Minibinder design against an ArnR1-like winged helix-turn-helix protein

A tyrosine near the C-terminus was the only aromatic residue at the binding site on this target, an ArnR1-like winged helix-turn-helix domain-containing protein from Ignisphaera aggregans. The rest of the site was mostly helical, with leucines, isoleucines and a few charged side chains. All structures and binding effects described here were computed, and none was measured.

Target sequence: MNRKRNKLLIVMDILETLSRESIAPTRLAIHVNMPYDRLINILRELESKGLIKIVDGSHSRSVVLTDKGLKLLEELRRIKNILSEYGLL

Starting binder, 87 residues: SEVAEAERAAARLASAAFALLRLIMVLVALGLDVQDKDVKKLFKRLFKQLEEKLEEEVESVGLPPGLKKAVKKFKKYEKKADKILDD

Here is the predicted structure of the unmutated complex.
């Protein structure tokens, strides 16, 4: 097991999760098995690039995927499908 | 035919190399660190594995025109990716 996940795989996991549901940052941190402080830094980077939005509600915060983020996810899925064809994943 | 199948497989391998290069370029445009040791290792391993499969096609049928074209494209995309990953 890689004790240090590379950022590409983390970003892909985040985007896949968000493609299925909007989710609170605390729940997202559990889902991707990451400390909250590290996740929130990654999310703010992704938000600054327009890939996700962090939406503040009166009782909770949620993370949603943007159109730009969905386009990146589609590219990642394409690569995954191609590499799976050759047994590389 | 055996040659035609090998040329189609090689064209797909060159397309996979281009998709990897395009992904690297998208990551750079998004400000993500592609020179991180683990990220660099991942992309270099993927290019090497695709190249090994391309070499298998060359060993099987040699270098018919379509396969020669695919090898040229593959090496171009790999070279461009190496520049980005090592820079």
């Amino acid at each position: 097991m890689n004790r240090k996940r590379n950022k590409l795989l983390i970003v892909m996991d985040i985007l896949e999760t968000l493609s299925r549901e909007s989710i609170a940052p605390t729940r997202l941190a559990i889902h991707v098995n990451m400390p909250y402080d590290r996740l929130i830094n990654i999310l703010r980077e992704l938000e600054s690039k327009g890939l996700i939005k962090i939406v503040d509600g009166s009782h909770s915060r949620s993370v949603v995927l943007t159109d730009k983020g969905l386009k990146l996810l589609e590219e990642l899925r394409r690569i995954k499908n191609i590499l799976s064809e050759y047994g590389l994943l | 035919s055996e040659v035609a199948e090998a040329e189609r497989a090689a064209a797909r391998l060159a397309s996979a190399a281009f998709a990897l290069l395009r992904l690297i370029m998208v990551l750079v445009a998004l400000g993500l660190d592609v020179q991180d040791k683990d990220v660099k290792k991942l992309f270099k391993r993927l290019f090497k594995q695709l190249e090994e499969k391309l070499e298998e096609e060359v060993e099987s049928v040699g270098l018919p025109p379509g396969l020669k074209k695919a090898v040229k494209k593959f090496k171009k995309y790999e070279k461009k990716a190496d520049k980005i990953l090592d820079d």

In the starting model, the binder's first helix placed Leu13 against the target's Tyr86, Leu20 and Leu23 against Ile79, and Leu27 against Leu8. Its Arg12 and Arg22 formed salt bridges with the target's Glu85 and Glu75. The second helix met target residues Leu8, Leu83, Tyr86 and Leu88. Each step made one or more replacements in the baseline, meaning the best design up to that point.

Step 1. With R22A in place, predicted binding was weaker than for the baseline. Arg22, in the binder's first helix, had paired with the target's Glu75 while lying near the like-charged Arg78. The variant could not be placed on the target with confidence, but the result suggested that the salt bridge was worth more than the nearby repulsion cost.

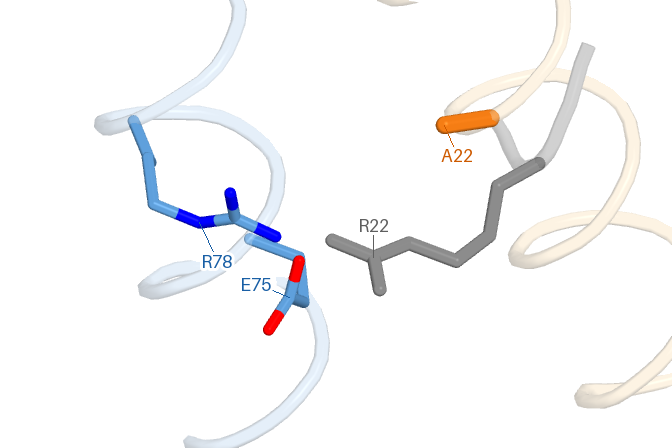
R22A beside the target's Glu75 and Arg78, with the old side chain in gray, the new one in orange and target residues in blue. Only one of the repeated predictions is pictured each time, with dashes for its possible hydrogen bonds; the text follows the consensus of the predictions, so the two can differ.

Step 2. R22A, L27A and L30V together weakened predicted binding. Besides removing the salt bridge, they shortened two leucines in the first helix: Leu27, which had rested on the target's Leu8, and Leu30, which had met Leu51, Lys68 and Leu72. No reliable complex emerged. Since R22A had been unfavorable alone, the result said little about the leucines.

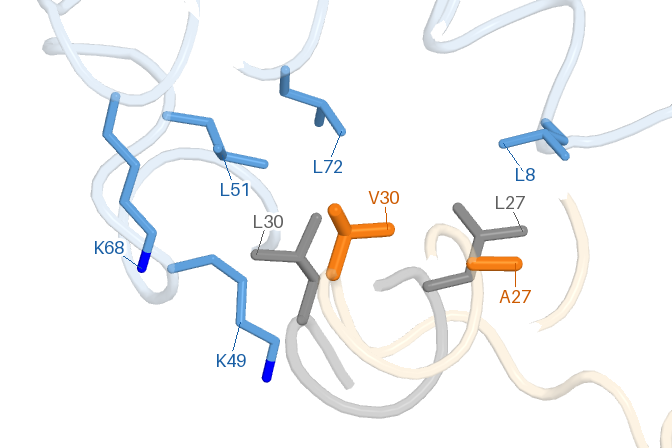
L27A and L30V with the target's Leu8, Lys49, Leu51, Lys68 and Leu72.

Step 3. Taken alone, the L23I variant was expected to bind less tightly than the baseline. Leu23, in the first helix, had lain against the target's Leu76 and Ile79, and the variant's position was uncertain. Isoleucine is just as hydrophobic but branches closer to the backbone, a shape that may have fitted this patch less well.

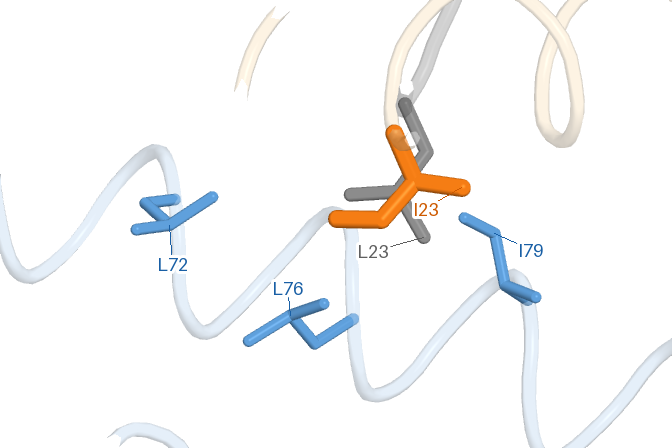
L23I near the target's Leu72, Leu76 and Ile79.

Step 4. The predicted effect of L20K on binding, judged against the baseline, was a large reduction. Leu20 of the first helix had contacted the target's Ile79, and no dependable binding arrangement was found with lysine there. The likely cause was the cost of burying a charge against a hydrophobic surface.

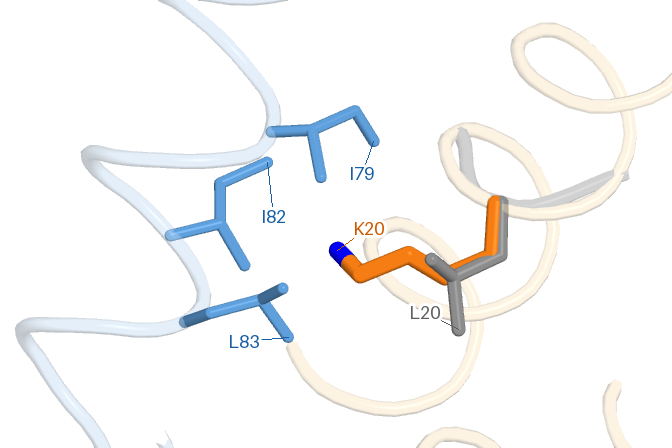
L20K, with the variant overlaid on the earlier design's pose, near the target's Ile79, Ile82 and Leu83.

Step 5. The computed affinity of the L23F variant came out about even with the baseline. Phenylalanine kept the leucine's contacts with the target's Leu76 and Ile79 and also reached Leu8 and Glu75, while the binder's Leu50 picked up Tyr86. There was apparently room for a ring, but the extra contacts brought no clear benefit, and the starting design remained the baseline.

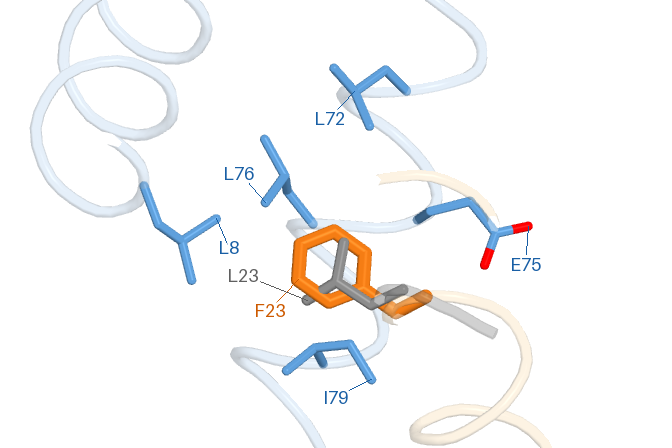
L23F among the target's Leu8, Leu72, Glu75, Leu76 and Ile79.

Step 6. For the variant with A9D, L23Q and L27Y, predicted binding deteriorated sharply. In the first helix, Ala9 had only grazed the target's Tyr86, whereas Leu23 had covered Leu76 and Ile79, and Leu27 had covered Leu8. The variant had no well-defined position on the target. A polar glutamine on the hydrophobic patch was a plausible cause, though the new charge and the bulky ring could also have contributed.

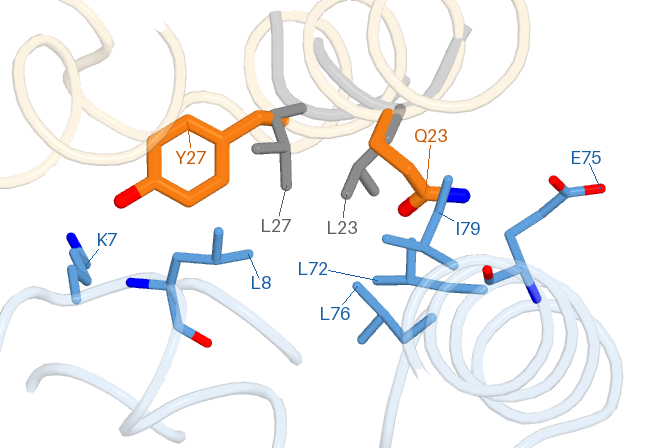
L23Q and L27Y, with the variant overlaid on the earlier design's pose, near the target's Leu8, Leu72, Leu76 and Ile79.

Step 7. With V26I in place, modelled binding was stronger than for the baseline. Val26, in the first helix, had scarcely reached the target's Leu72, but isoleucine settled against Leu72, Glu75 and Leu76. The binder also shifted, bringing its Ala16, Ala19 and Leu20 onto the target's Tyr86, Ile82 and Leu83, respectively. The added carbon seemed to fill a gap and seat the helix better along its length. This variant became the baseline.

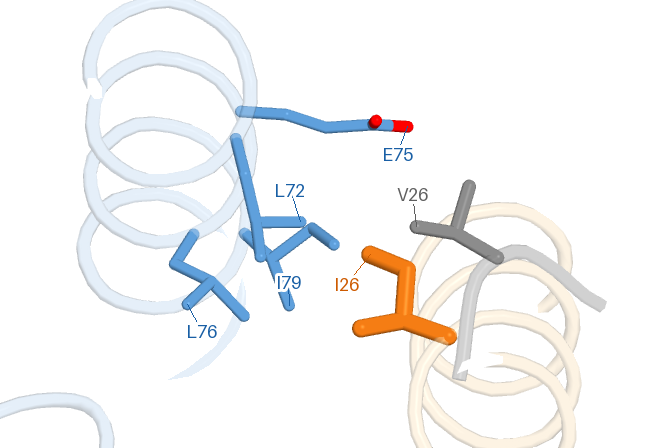
V26I with the target's Leu72, Glu75, Leu76 and Ile79.

Step 8. A19V, Q49L and L50N together greatly weakened predicted binding. Ala19 of the first helix had sat against the target's Ile79 and Ile82. In the second helix, Gln49 had touched Leu88, and Leu50 had touched both Tyr86 and Leu88. With no trustworthy model of the complex, crowding by valine and the loss of hydrophobic contact with asparagine both remained possible explanations.

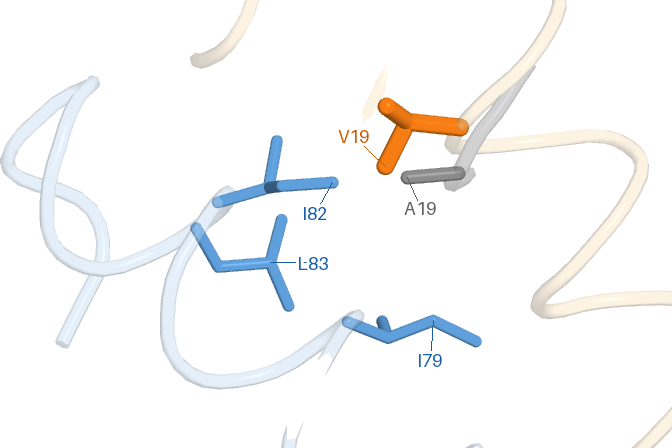
A19V facing the target's Ile79, Ile82 and Leu83.

Step 9. The variant with L13Q, R22H and I26V, all in the first helix, was expected to bind less tightly than the baseline. Gln13 kept the leucine's contact with the target's Tyr86 and added a backbone hydrogen bond to it. However, His22 lost the salt bridge to Glu75, and Val26 again only brushed Leu72. The binder moved, gaining contacts through Leu23 and Leu30 but losing those of Ala19 and Leu32. The changes at positions 22 and 26 were the likelier causes, given steps 1 and 7.

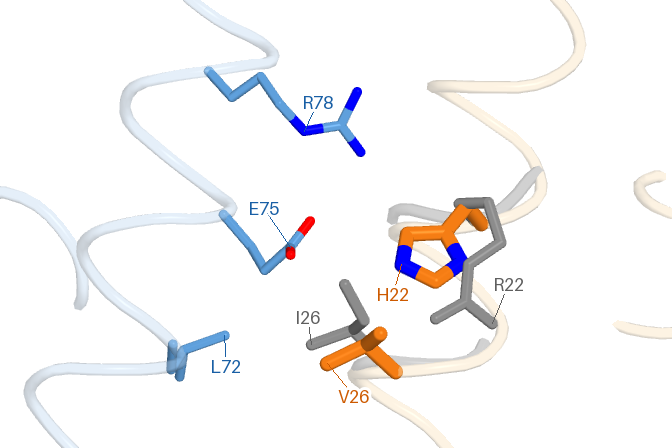
R22H and I26V, with the old binder overlaid on the new pose, near the target's Leu72, Glu75 and Arg78.

Step 10. The computed effect of L23F, now judged against the baseline containing Ile26, was a reduction in binding. Leu23 had contacted the target's Ile79, and phenylalanine added Leu8 and Leu76, so the contacts alone did not explain the decline. The same replacement had been neutral beside Val26. Perhaps Ile26, a helical turn away and already touching Leu76, left less room for the ring.

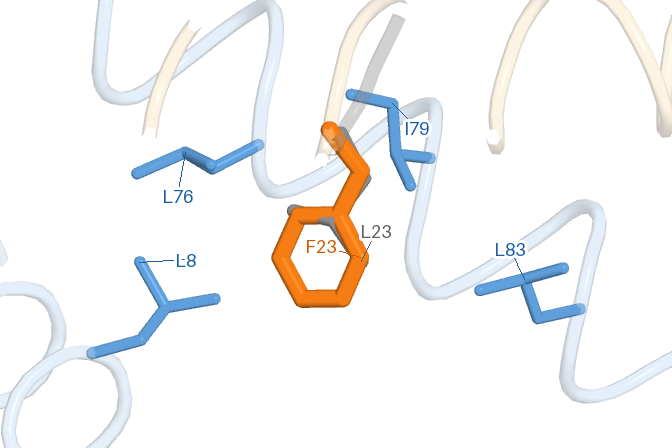
L23F with the target's Leu8, Leu76, Ile79 and Leu83.

Step 11. The predicted affinity of the D38V variant fell far behind the baseline. Asp38, in the second helix, had made no lasting contact with the target, whereas valine touched its Asn6. The binder shifted and its Leu30 gained the target's Leu72, but Ile26, Leu32 and Leu46 lost contact with Leu76, Leu8 and Leu88, respectively. The new arrangement appeared to give up better hydrophobic packing than it gained.

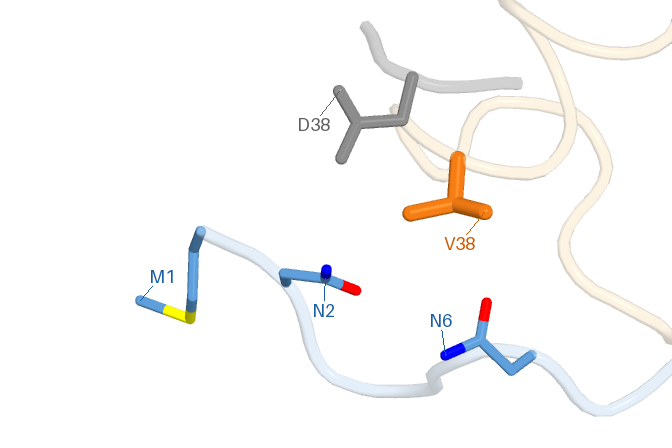
D38V near the target's Met1, Asn2 and Asn6.

Step 12. For the S15L variant, predicted binding improved greatly. Ser15, in the first helix, had no consistent partner on the target, but leucine reached Ile82, and the binder's Ala19 gained a contact with the target's Leu83. Leucine probably extended the hydrophobic interface, and its greater preference for helices may also have helped. This variant, carrying V26I and S15L, became the baseline.

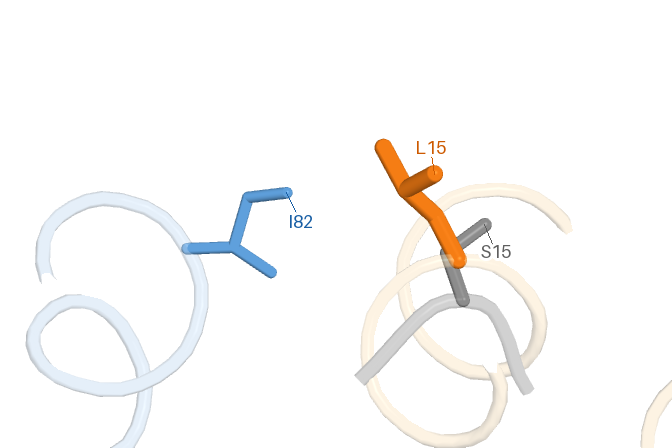
S15L beside the target's Ile82.

Step 13. With V39T in place, computed binding was much weaker than for the baseline. Neither valine nor threonine at this second-helix position made a persistent contact with the target, so the interface offered no explanation. Exchanging a methyl group for a hydroxyl may have disturbed the binder's own packing.

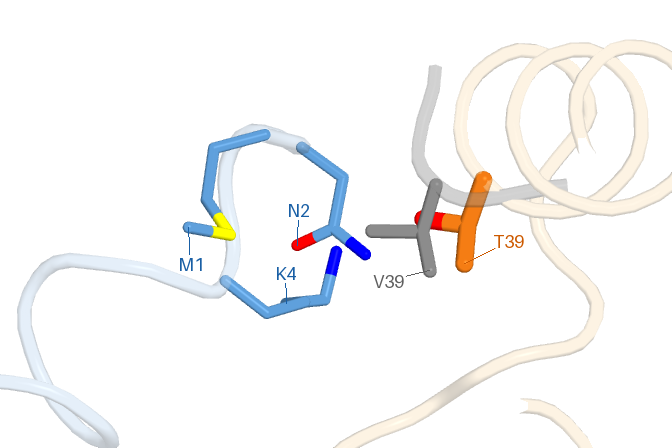
V39T with the target's Met1, Asn2 and Lys4.

Step 14. R22K, I26V and L30A together weakened predicted binding. Along the first helix, Lys22 lost the bridge to the target's Glu75 yet lay near the positive Arg78, and Val26 kept Glu75 but lost Leu72 and Leu76. Ala30 rested on Leu72, where leucine had made only glancing contacts. The binder shifted toward the target's Asn6 and Leu51, losing the Leu15 and Ala19 contacts gained in step 12 and a hydrogen bond from its Ala29 backbone to the target's Lys49. Keeping a positive charge at position 22 had not preserved the salt bridge, though no single replacement could be blamed for the outcome.

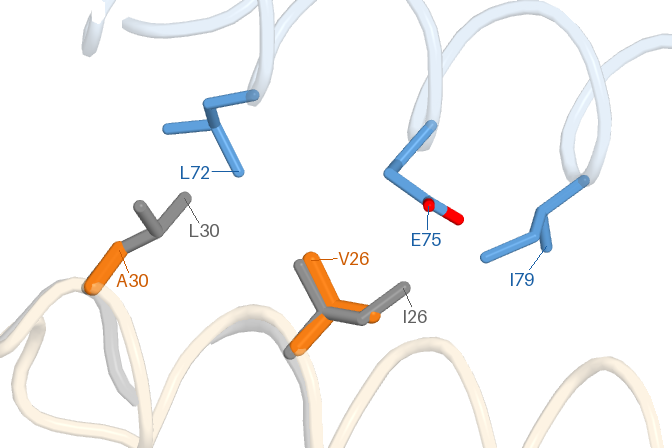
I26V and L30A, with the old binder overlaid on the new pose, near the target's Leu72, Glu75 and Ile79.

Step 15. Taken alone, the L50M variant was expected to bind far less tightly than the baseline. Leu50, in the second helix, had lain against the target's Tyr86 and Leu88, and methionine held neither contact. The hydrogen bond from the binder's Ala29 to the target's Lys49 also disappeared. Being hydrophobic was apparently not enough here, and the compact branched leucine may have fitted better than a flexible chain.

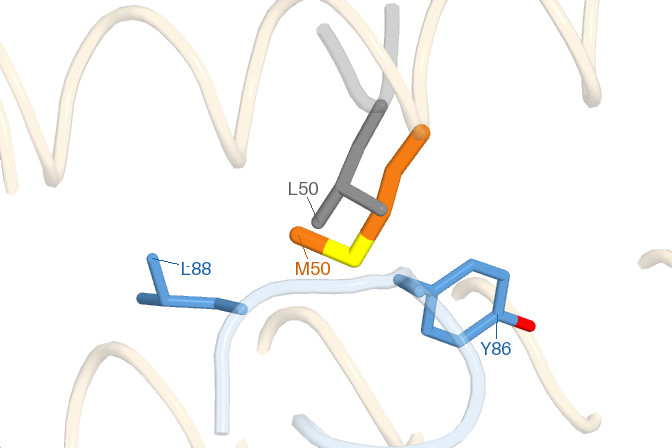
L50M beside the target's Tyr86 and Leu88.

Step 16. The combined effect of L23F, I26M and L27R was a large predicted reduction in binding. The original first-helix residues had covered the target's Ile79, its Leu72 to Leu76 region and its Leu8, respectively. The variant could not be positioned reliably. L23F had already been unfavorable in step 10, and a flexible methionine or a charge beside Leu8 may have added to the loss.

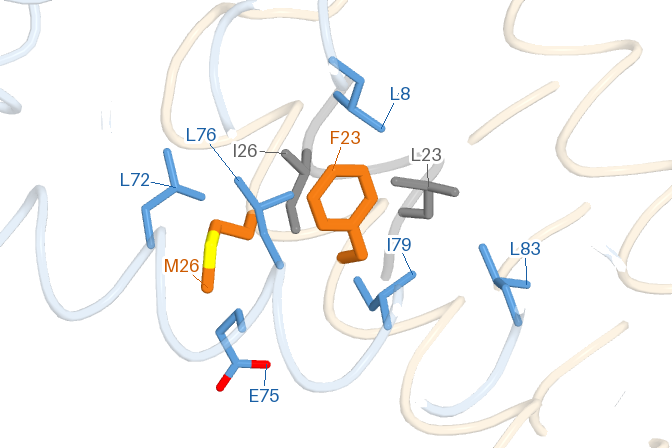
L23F and I26M among the target's Leu8, Leu72, Glu75, Leu76, Ile79 and Leu83.

Step 17. The modelled affinity of the variant with L27Q, L46Q and K53L came out ahead of the baseline. In the first helix, Gln27 kept the contact with the target's Leu8. In the second, Gln46 still lay against Leu88 and added a hydrogen bond to its backbone, while Leu53 replaced lysine against Tyr86. The binder's Leu23 gained the target's Leu8, and the Ala29 hydrogen bond was lost. Both the new hydrogen bond and a more hydrophobic partner for the tyrosine could have helped, but neither was tested alone. All three replacements entered the baseline.

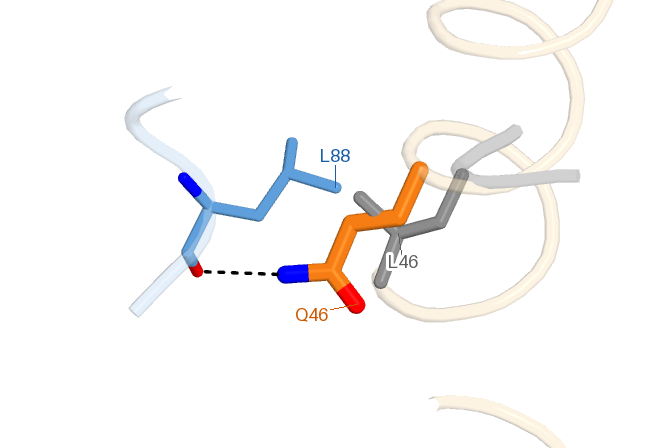
L46Q beside the target's Leu88.

Step 18. For the M25D variant, predicted binding was essentially unchanged. Neither side chain at this first-helix position engaged the target, which probably explained why a new charge was tolerated. The replacement was not carried forward.

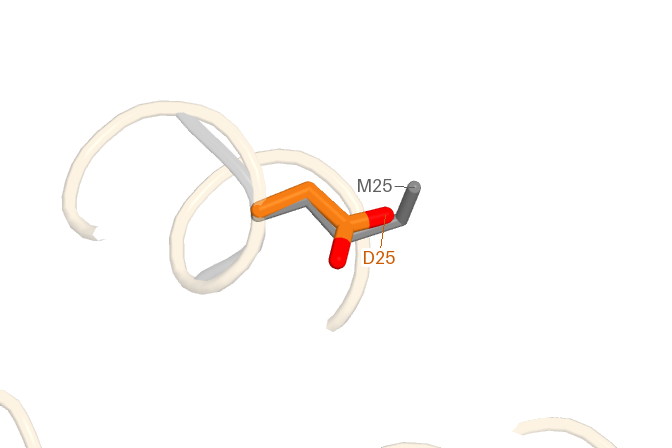
M25D, with no target residue close enough to be drawn.

Step 19. With E2A, L32I and D36E in place, predicted binding was much weaker than for the baseline. Position 2 in the first helix and position 36 in the loop stayed clear of the target, and Ile32, also in the loop, kept the contacts with the target's Lys7 and Leu8. The losses appeared elsewhere. The binder's Arg12 traded its salt bridge with Glu85 for contact with Tyr86, Gln46 stopped packing against Leu88, and Leu50 left Tyr86. An altered loop may have repositioned the helices, but the responsible replacement could not be identified.

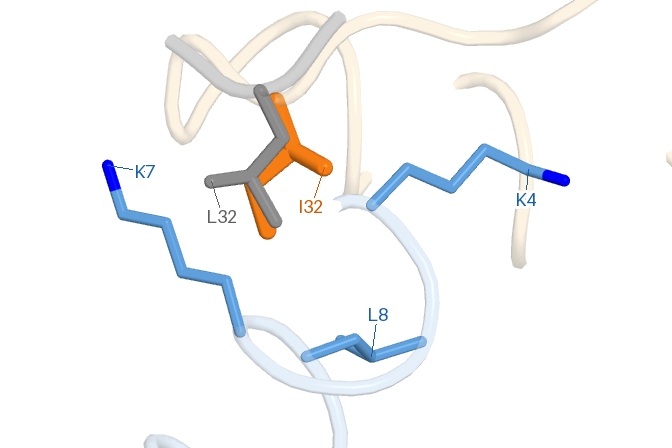
L32I near the target's Lys4, Lys7 and Leu8.

The best design was the one from step 17, carrying S15L, V26I, L27Q, L46Q and K53L. It was predicted to bind far better than the starting design, and its interface was modelled with confidence.

Final binder: SEVAEAERAAARLALAAFALLRLIMIQVALGLDVQDKDVKKLFKRQFKQLEELLEEEVESVGLPPGLKKAVKKFKKYEKKADKILDD

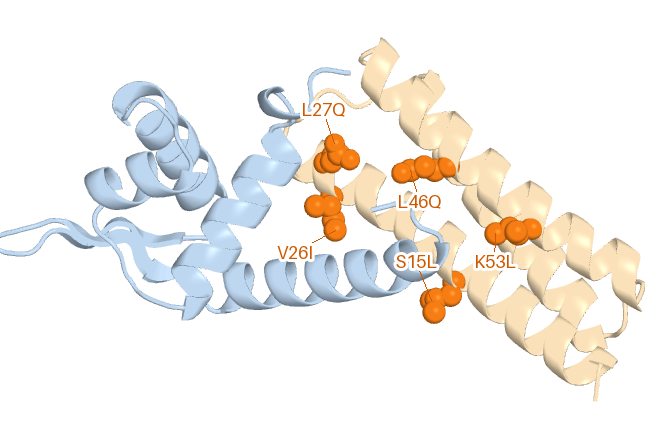
The final complex, with the target in pale blue, the binder in pale orange and the side chains that differ from the start as orange spheres.

The predictions favored a binder whose first helix covered the target's hydrophobic strip from Leu72 to Leu83. The clearest gains came from lengthening side chains that had fallen short of it, with Leu15 reaching Ile82 and Ile26 reaching Leu72 and Leu76. Between them, the best design kept a small Ala19 and leucines at positions 20 and 23. Arg12 and Arg22 flanked this surface, pairing with the target's Glu85 and Glu75, and every variant that replaced Arg22 fared worse.

At one end of the site, the favored design surrounded the target's Tyr86 with Leu13, Ala16, Leu50 and Leu53, and offered Gln46 to the backbone of Leu88. At the other, Gln27 and Leu32 covered the target's Leu8. The evidence for Gln27, Gln46 and Leu53 applied only to the three together. The predictions argued against a charge at binder position 20, isoleucine or phenylalanine at 23, and methionine at 50. They also disfavored D38V and V39T, so a position without target contacts was not necessarily free to change.